The target is an RNA polymerase sigma factor 70 region 4 type 2 domain-containing protein from Actinomycetota.

Target sequence: MDVRADEDEFVAFVGDVEPRLRRALVALRGADRGRDAAAEALAWAWEHWAEVRRMQNPAGYLYRVGQSRSRARRIRLLPARAEAAPPDSIDLVRALRTLTERQRTAVVLVHGCGWSYDDVAEALEVSKSSVGTHVQRGLERLRDELGEEQA

Starting minibinder: DDDDDDDIILSKLKDLFILLNQDLNKLVKARNREEFERIMREIQKLLRIFLSLKKIAKDTDNEEIKEIILEIESVLDLVKVIYNLMRRFRFR

Predicted starting complex, target first:
Amino acid sequence: MDVRADEDEFVAFVGDVEPRLRRALVALRGADRGRDAAAEALAWAWEHWAEVRRMQNPAGYLYRVGQSRSRARRIRLLPARAEAAPPDSIDLVRALRTLTERQRTAVVLVHGCGWSYDDVAEALEVSKSSVGTHVQRGLERLRDELGEEQA
Amino acid sequence: DDDDDDDIILSKLKDLFILLNQDLNKLVKARNREEFERIMREIQKLLRIFLSLKKIAKDTDNEEIKEIILEIESVLDLVKVIYNLMRRFRFR
């Protein structure tokens, strides 16, 4: 195995995947936890590069790795300083909090981050059909909470 | 002097971080399309300033500058997510 060729391929992979993975984890877990989760996932990806390079949906898989490894290491995580836990808005943020975790994750990844249903299915460990159901139900709830034009 | 230049750059980046967080909060509270678009235009101006400062600091060894750049990028990630989500819903 050529270590330099693997390093070059991994660097290209990170350049493509890191911004997508970071944005998703920052949006769903907050800035500090999200950045840590993304870094943990990419460190894991290097350790397991032979498997990761063959995956069809590596962004979705690495999303799960980041959540799992970061959460396991931060058992005592309390609300960060005031800056890291800003006040809730009365509109979009409150509406997102009314969703189940899977609905919120599916809506944010698909419509906030532009992820494919395949990548989201991998991230949530559900079928592509289930992603569609979570998105549909999540959007319906958001419309109710945000008071669309028919308010 | 390099330390003085870093202090100036860091101060500007910290101010930018505060302004971007204020705009993010306004963005999620926008009541209509005109207000949302006005806040987005303000964020776009701040983004141009950020990119200029990031370019100036691209080879920095200063860890505080590196960290505040990452923090600003996280706020911009949230702005992009909020923008994409809010476009799906009708404003009056």

All structures and outcomes here are computed predictions, with no experimental measurement behind them.

The first step, K80T in the binder's third helix, was predicted to strengthen binding. Both lysine and threonine lay against target R23, so the likely benefit was keeping that contact without a positive charge beside an arginine. Farther along, binder F89 reached target E148, and the backbone of binder R90 formed hydrogen bonds to target E148 and E149. T80 went into the working design.

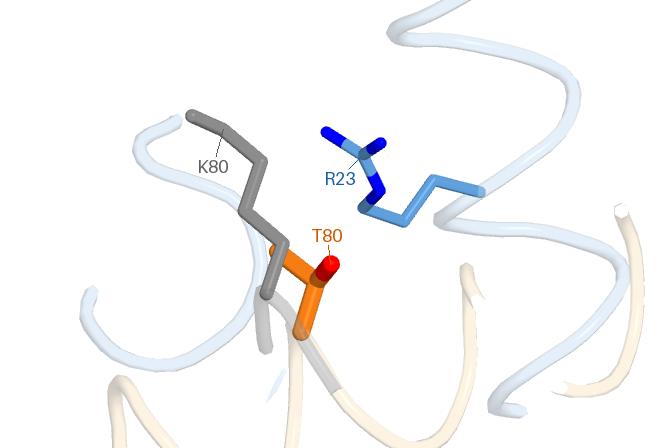
K80T beside target R23, with the old side chain in gray, the new one in orange and target residues in blue. Each close-up shows one of several predicted models, with close polar atoms joined by dashes; the text follows the consensus of the predictions, so the two can differ.

Next came N25L, E67L, R88Y and F89Y together, and predicted binding weakened sharply. Leucine at binder position 67 gave up the salt bridge to target R35, and L25 had no lasting contact. Binder Y88 touched target H111 and L139 but lacked the arginine's hydrogen bond to H111, while Y89 no longer reached target L146 or E148. Any of these losses could have mattered, and the set was dropped.

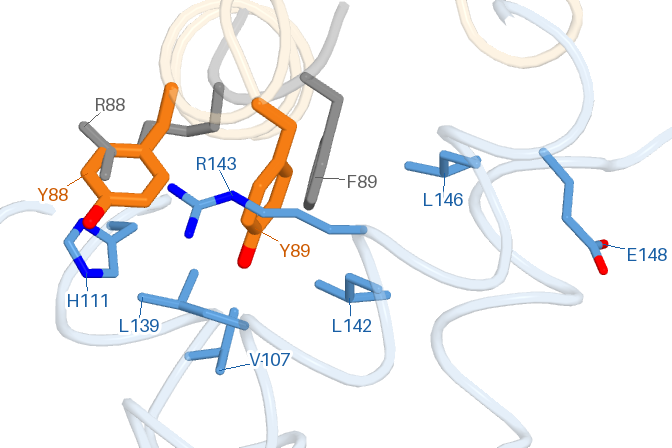
F89Y and R88Y with target H111, L139, L142, R143, L146 and E148.

The combination of R31K, F50Y, L78K and R88E was predicted to weaken binding. Binder K31 lost touch with target S89, and E88 stayed against target H111 without hydrogen bonding to it. At binder position 78, lysine kept target V26 but exchanged A27 and P79 for L77 and a hydrogen bond to the R76 backbone. Position 50 had no stable contact either way. The cost could not be assigned to one edit, and none was kept.

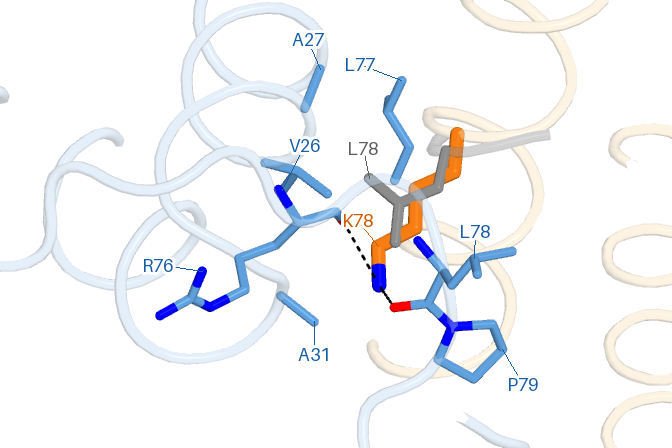
L78K with target V26, A27, R76, L77 and P79.

E71I, on its own, weakened binding in the prediction and was discarded. Glutamate and isoleucine both only grazed target R35, so local contacts explained little, although a negative charge near that arginine may have helped at a distance. The visible losses were remote: binder L85 left target V107, and binder R90 loosened its hold on target E148 and E149.

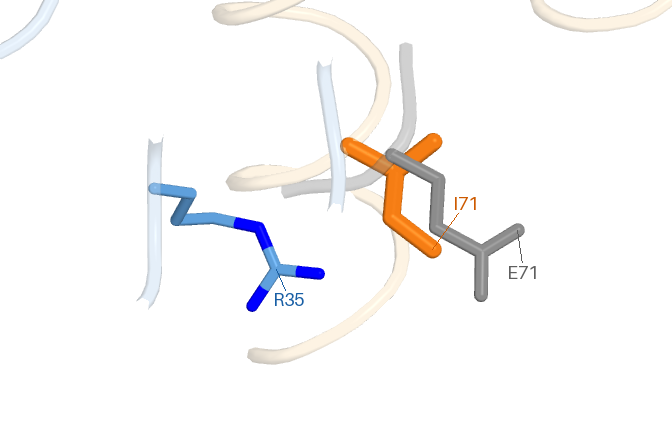
E71I near target R35.

Pairing E71I with D77N was predicted to weaken binding severely. The binder could no longer be placed reliably on the target. Binder D77 had formed salt bridges with target R22 and R23, which a neutral asparagine cannot do despite its similar shape. Since E71I alone had cost less, the extra damage pointed to the loss of that charge. The working design kept D77.

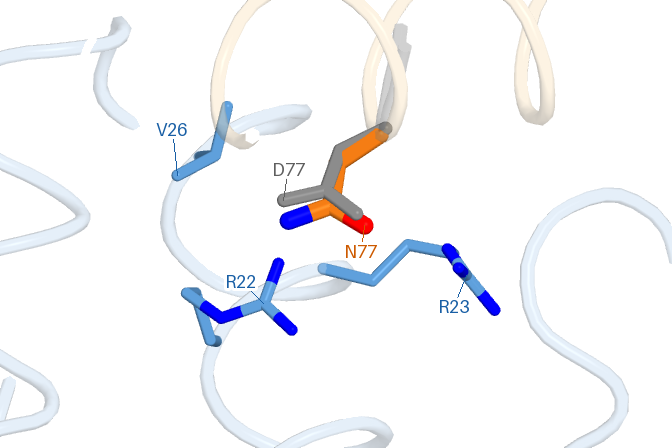
D77N with target R22, R23 and V26, the variant superimposed on the earlier design's pose.

With L24F and F89R, modelled binding became much weaker, and no dependable bound arrangement emerged. Binder L24 had only brushed target P79, whereas F89 had rested on target L139, L142, R143, L146 and E148. An arginine there would bring positive charge onto a leucine-rich patch beside R143. That made F89R the likelier cause, though it was not tried separately. Both edits were left behind.

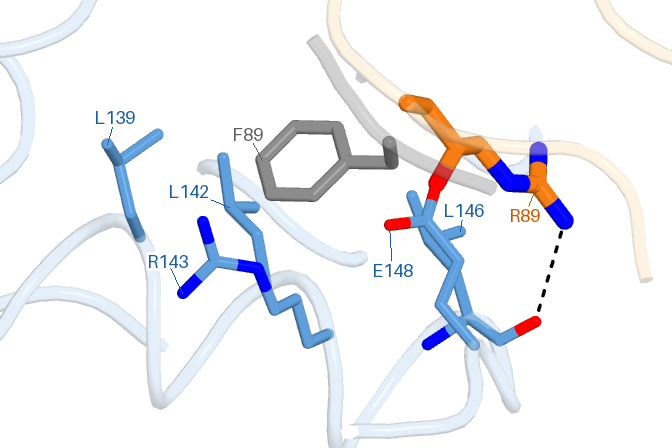
F89R with target L139, L142, R143, L146 and E148.

The step combining N32T, S74A, L78K and T80V was predicted to weaken binding. Without its hydroxyl, binder position 74 lost the hydrogen bond to target R35, and it also lost contact with V26. Binder K78 again traded target A27 and P79 for L77, V80 still met target R23, and T32 gave up a faint contact with target I90. The missing hydrogen bond was one plausible contributor, and the working design stayed as it was.

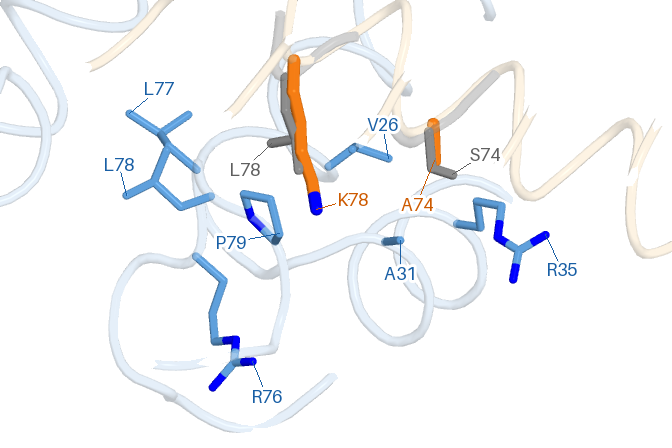
L78K and S74A with target V26, A31, R35, L77 and P79.

A large drop in predicted binding followed the single edit V81P. The binder's valine had sat between target R23, A27 and G112, while proline touched only G112 and C113. Neighboring binder residues suffered too, with T80 leaving target R23 and L85 leaving V107. Proline lacks the backbone NH that a helix needs for hydrogen bonding, so it probably distorted the main binding helix as well as removing useful packing. V81 was retained.

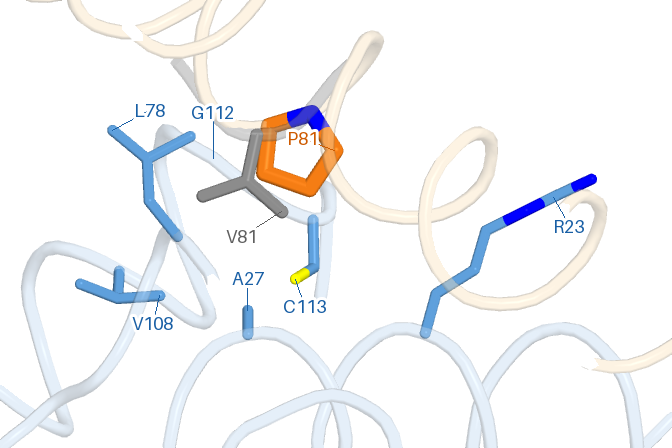
V81P with target R23, A27, G112 and C113.

A30M, S74M, T80Y and R88N were jointly predicted to weaken binding. Binder M74 lay along target R35 but could not replace the serine's hydrogen bond. The other edited positions kept their partners on the target: M30 its backbone bond to I90, Y80 its contact with R23, and N88 a hydrogen bond to H111. Binder L85 and M86 lost target L92 and I90, respectively, perhaps because bulkier side chains altered the helix's seating. Nothing was carried forward.

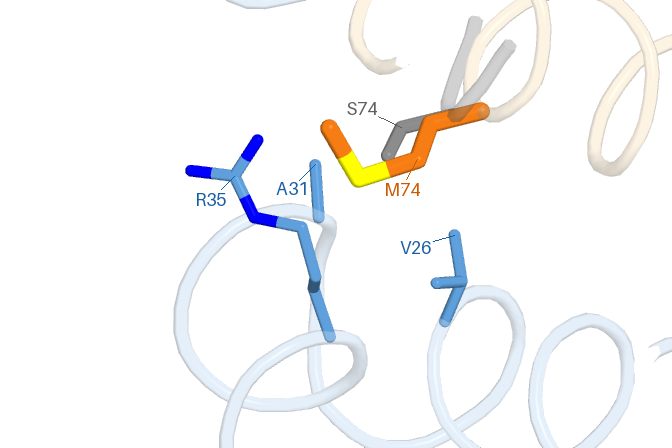
S74M with target V26, A31 and R35.

For E67A, D77E, L85A and F91R, the prediction was far weaker binding, with the binder's placement left uncertain. Alanine at binder position 67 could not pair with target R35, and at 85 it offered little to fill the site formed by target L92, V107, V108, H111 and G112. Binder E77 kept the charge on a longer side chain, and R91 replaced a ring that had touched target I90. With so much disturbed, this discarded set gave no separate verdict on D77E.

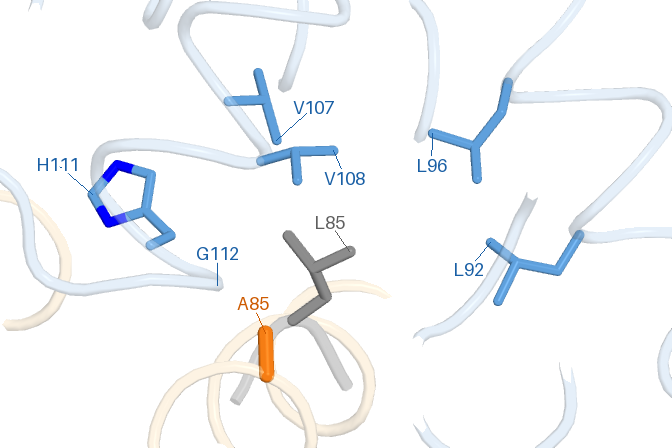
L85A with target L92, L96, V107, V108, H111 and G112.

K29E with R88Q left predicted binding essentially unchanged. Binder position 29 went from touching target A82 to skimming S89 and I90. Binder Q88 preserved both the packing and the hydrogen bond with target H111, suggesting that position 88 did not need a positive charge. Neither edit was adopted.

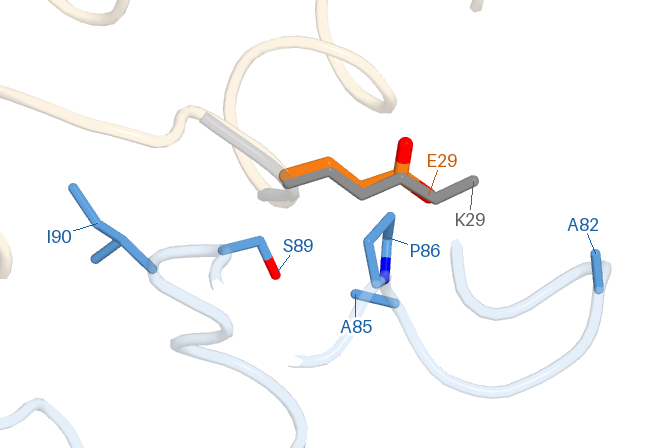
K29E with target A82, S89 and I90.

The set V28L, L70T, L85F and F91L was predicted to weaken binding greatly. Binder F85 reached target L142 but lost H111, and binder F89 and R90 both came away from target E148. The ring may have been too bulky for the leucine's site. However, binder position 28 also switched from target V93 to target L78, so the cause stayed open. Binder T70 rested on target R35, and L91 still met target I90. The working design did not change.

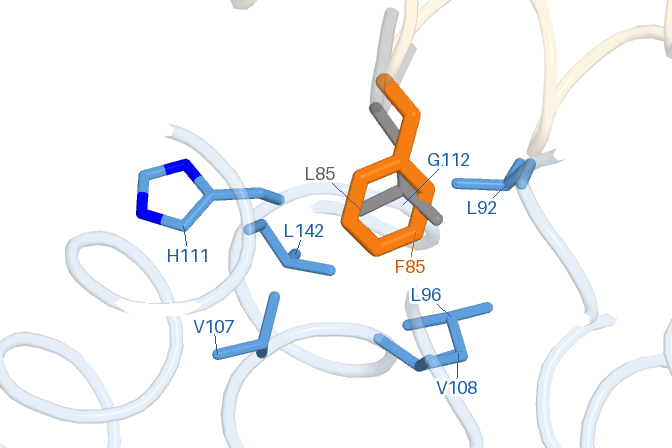
L85F with target L92, V107, V108, H111, G112 and L142.

K29S together with R88L was predicted to strengthen binding. Binder S29 made only glancing contacts with target A85, P86, S89 and I90. Binder L88 stayed against target H111 without the hydrogen bond, which was evidently dispensable. Removing a positive charge near target R143 may have helped, but neutral glutamine had brought no gain alongside K29E, so leucine's nonpolar surface or the serine may have mattered more. The contacts did not settle it, and both edits joined the working design.

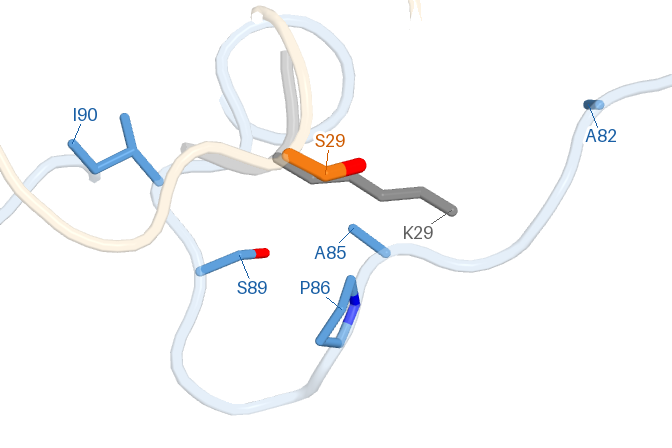
K29S with target A82, A85, P86, S89 and I90.

V28G, E73Q, L78K and F89V, made together, strengthened modelled binding. The binder shifted on the target, and the backbone of G28 hydrogen bonded to that of target L92, possibly because removing the side chain allowed a closer approach. Binder S29 gained a hydrogen bond to the target D91 backbone and binder N25 met target I90, while the backbone bond from binder A30 to I90 disappeared.

In the third helix, binder Q73 picked up target R22, K78 kept V26, and the smaller V89 still covered L142, R143 and L146. L78K had appeared in two weaker combinations, so lysine was at least tolerated in this setting. All four edits were carried forward, with the credit undivided.

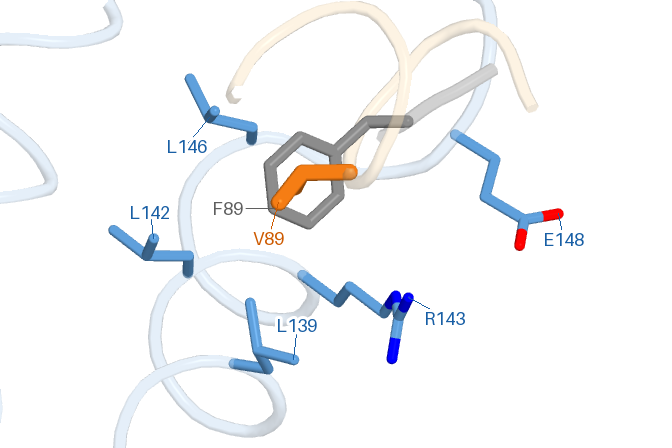
F89V with target L139, L142, R143, L146 and E148.

Predicted binding fell steeply with E71A, Q73H, L85K and L88F, and the model gave no trustworthy placement. Binder L85 had nestled among target L92, L96, H111 and G112, a largely nonpolar site where lysine's charge would probably be costly. The other edits put a larger side chain against target H111 and L139, changed the contact with target R22, and removed an acid near target R35. L85K was the main suspect, without being isolated, and the set was dropped.

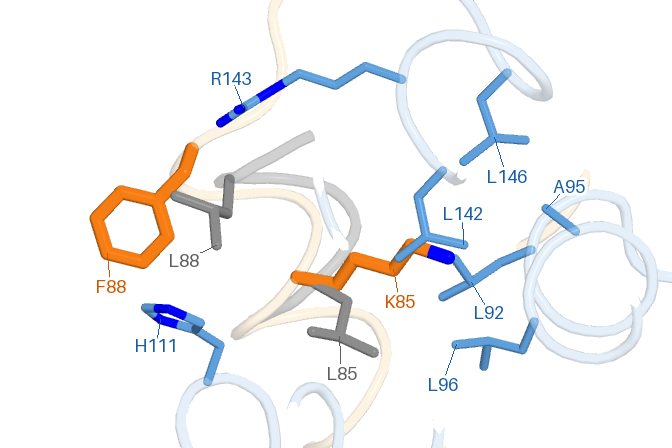
L85K and L88F with target L92, L96, H111, L142 and R143, the variant overlaid on the earlier design's pose.

F17H and R31K made no appreciable difference to predicted binding. Binder position 17 had no persistent target contact with either residue, and K31 maintained the salt bridge that binder R31 now made with target D91. A new salt bridge between binder R92 and target E148 brought no net gain, so the edits were not kept.

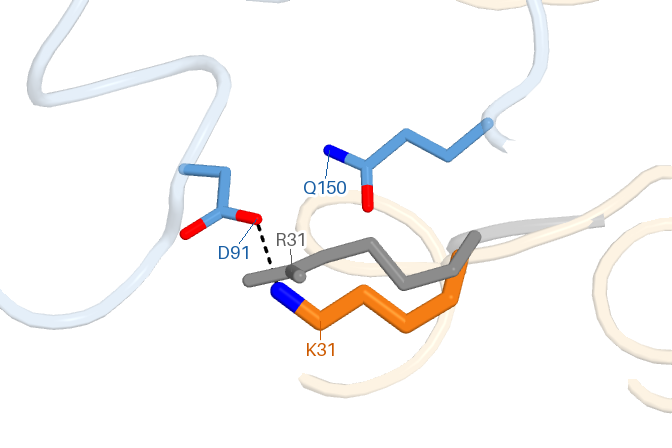
R31K with target D91 and Q150.

The best design overall therefore carried V28G, K29S, E73Q, L78K, K80T, R88L and F89V. It was predicted to bind much more strongly than the starting minibinder, with a confidently modelled interface.

Final sequence: DDDDDDDIILSKLKDLFILLNQDLNKLGSARNREEFERIMREIQKLLRIFLSLKKIAKDTDNEEIKEIILEIQSVLDKVTVIYNLMRLVRFR

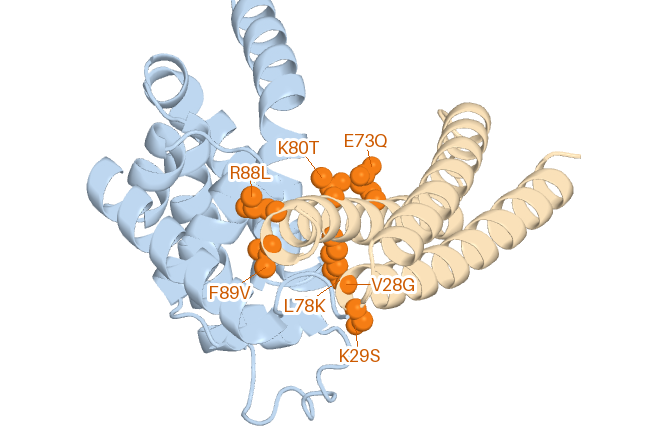
The whole final complex, with the target in pale blue, the binder in pale orange and side chains that differ from the start as orange spheres.

For this target, the predictions favor a binder whose third helix carries most of the interface, starting with polar partners for the target's arginines. Binder D77 pairs with target R22 and R23, while binder E67 and S74 engage target R35, although those two were changed only in combinations. Threonine is favored over lysine at binder position 80, and glutamate over isoleucine at 71.

Farther along, the predictions favor medium-sized nonpolar side chains: binder V81 against target R23, A27 and G112, L85 against L92, L96, H111 and G112, L88 against H111 and L139, and V89 against L142, R143 and L146. Binder I82 and M86 add packing on target L92. A second contact region uses the small binder residues G28 and S29 to meet the backbone of target D91 and L92, with arginine or lysine at binder position 31 pairing with D91.

The clearest things to avoid are proline at binder position 81 and loss of the negative charge at 77. On weaker evidence from combined edits, the predictions also disfavor replacing L85 with a tiny, aromatic or charged residue, putting an aromatic ring at 88, or using arginine or tyrosine at 89.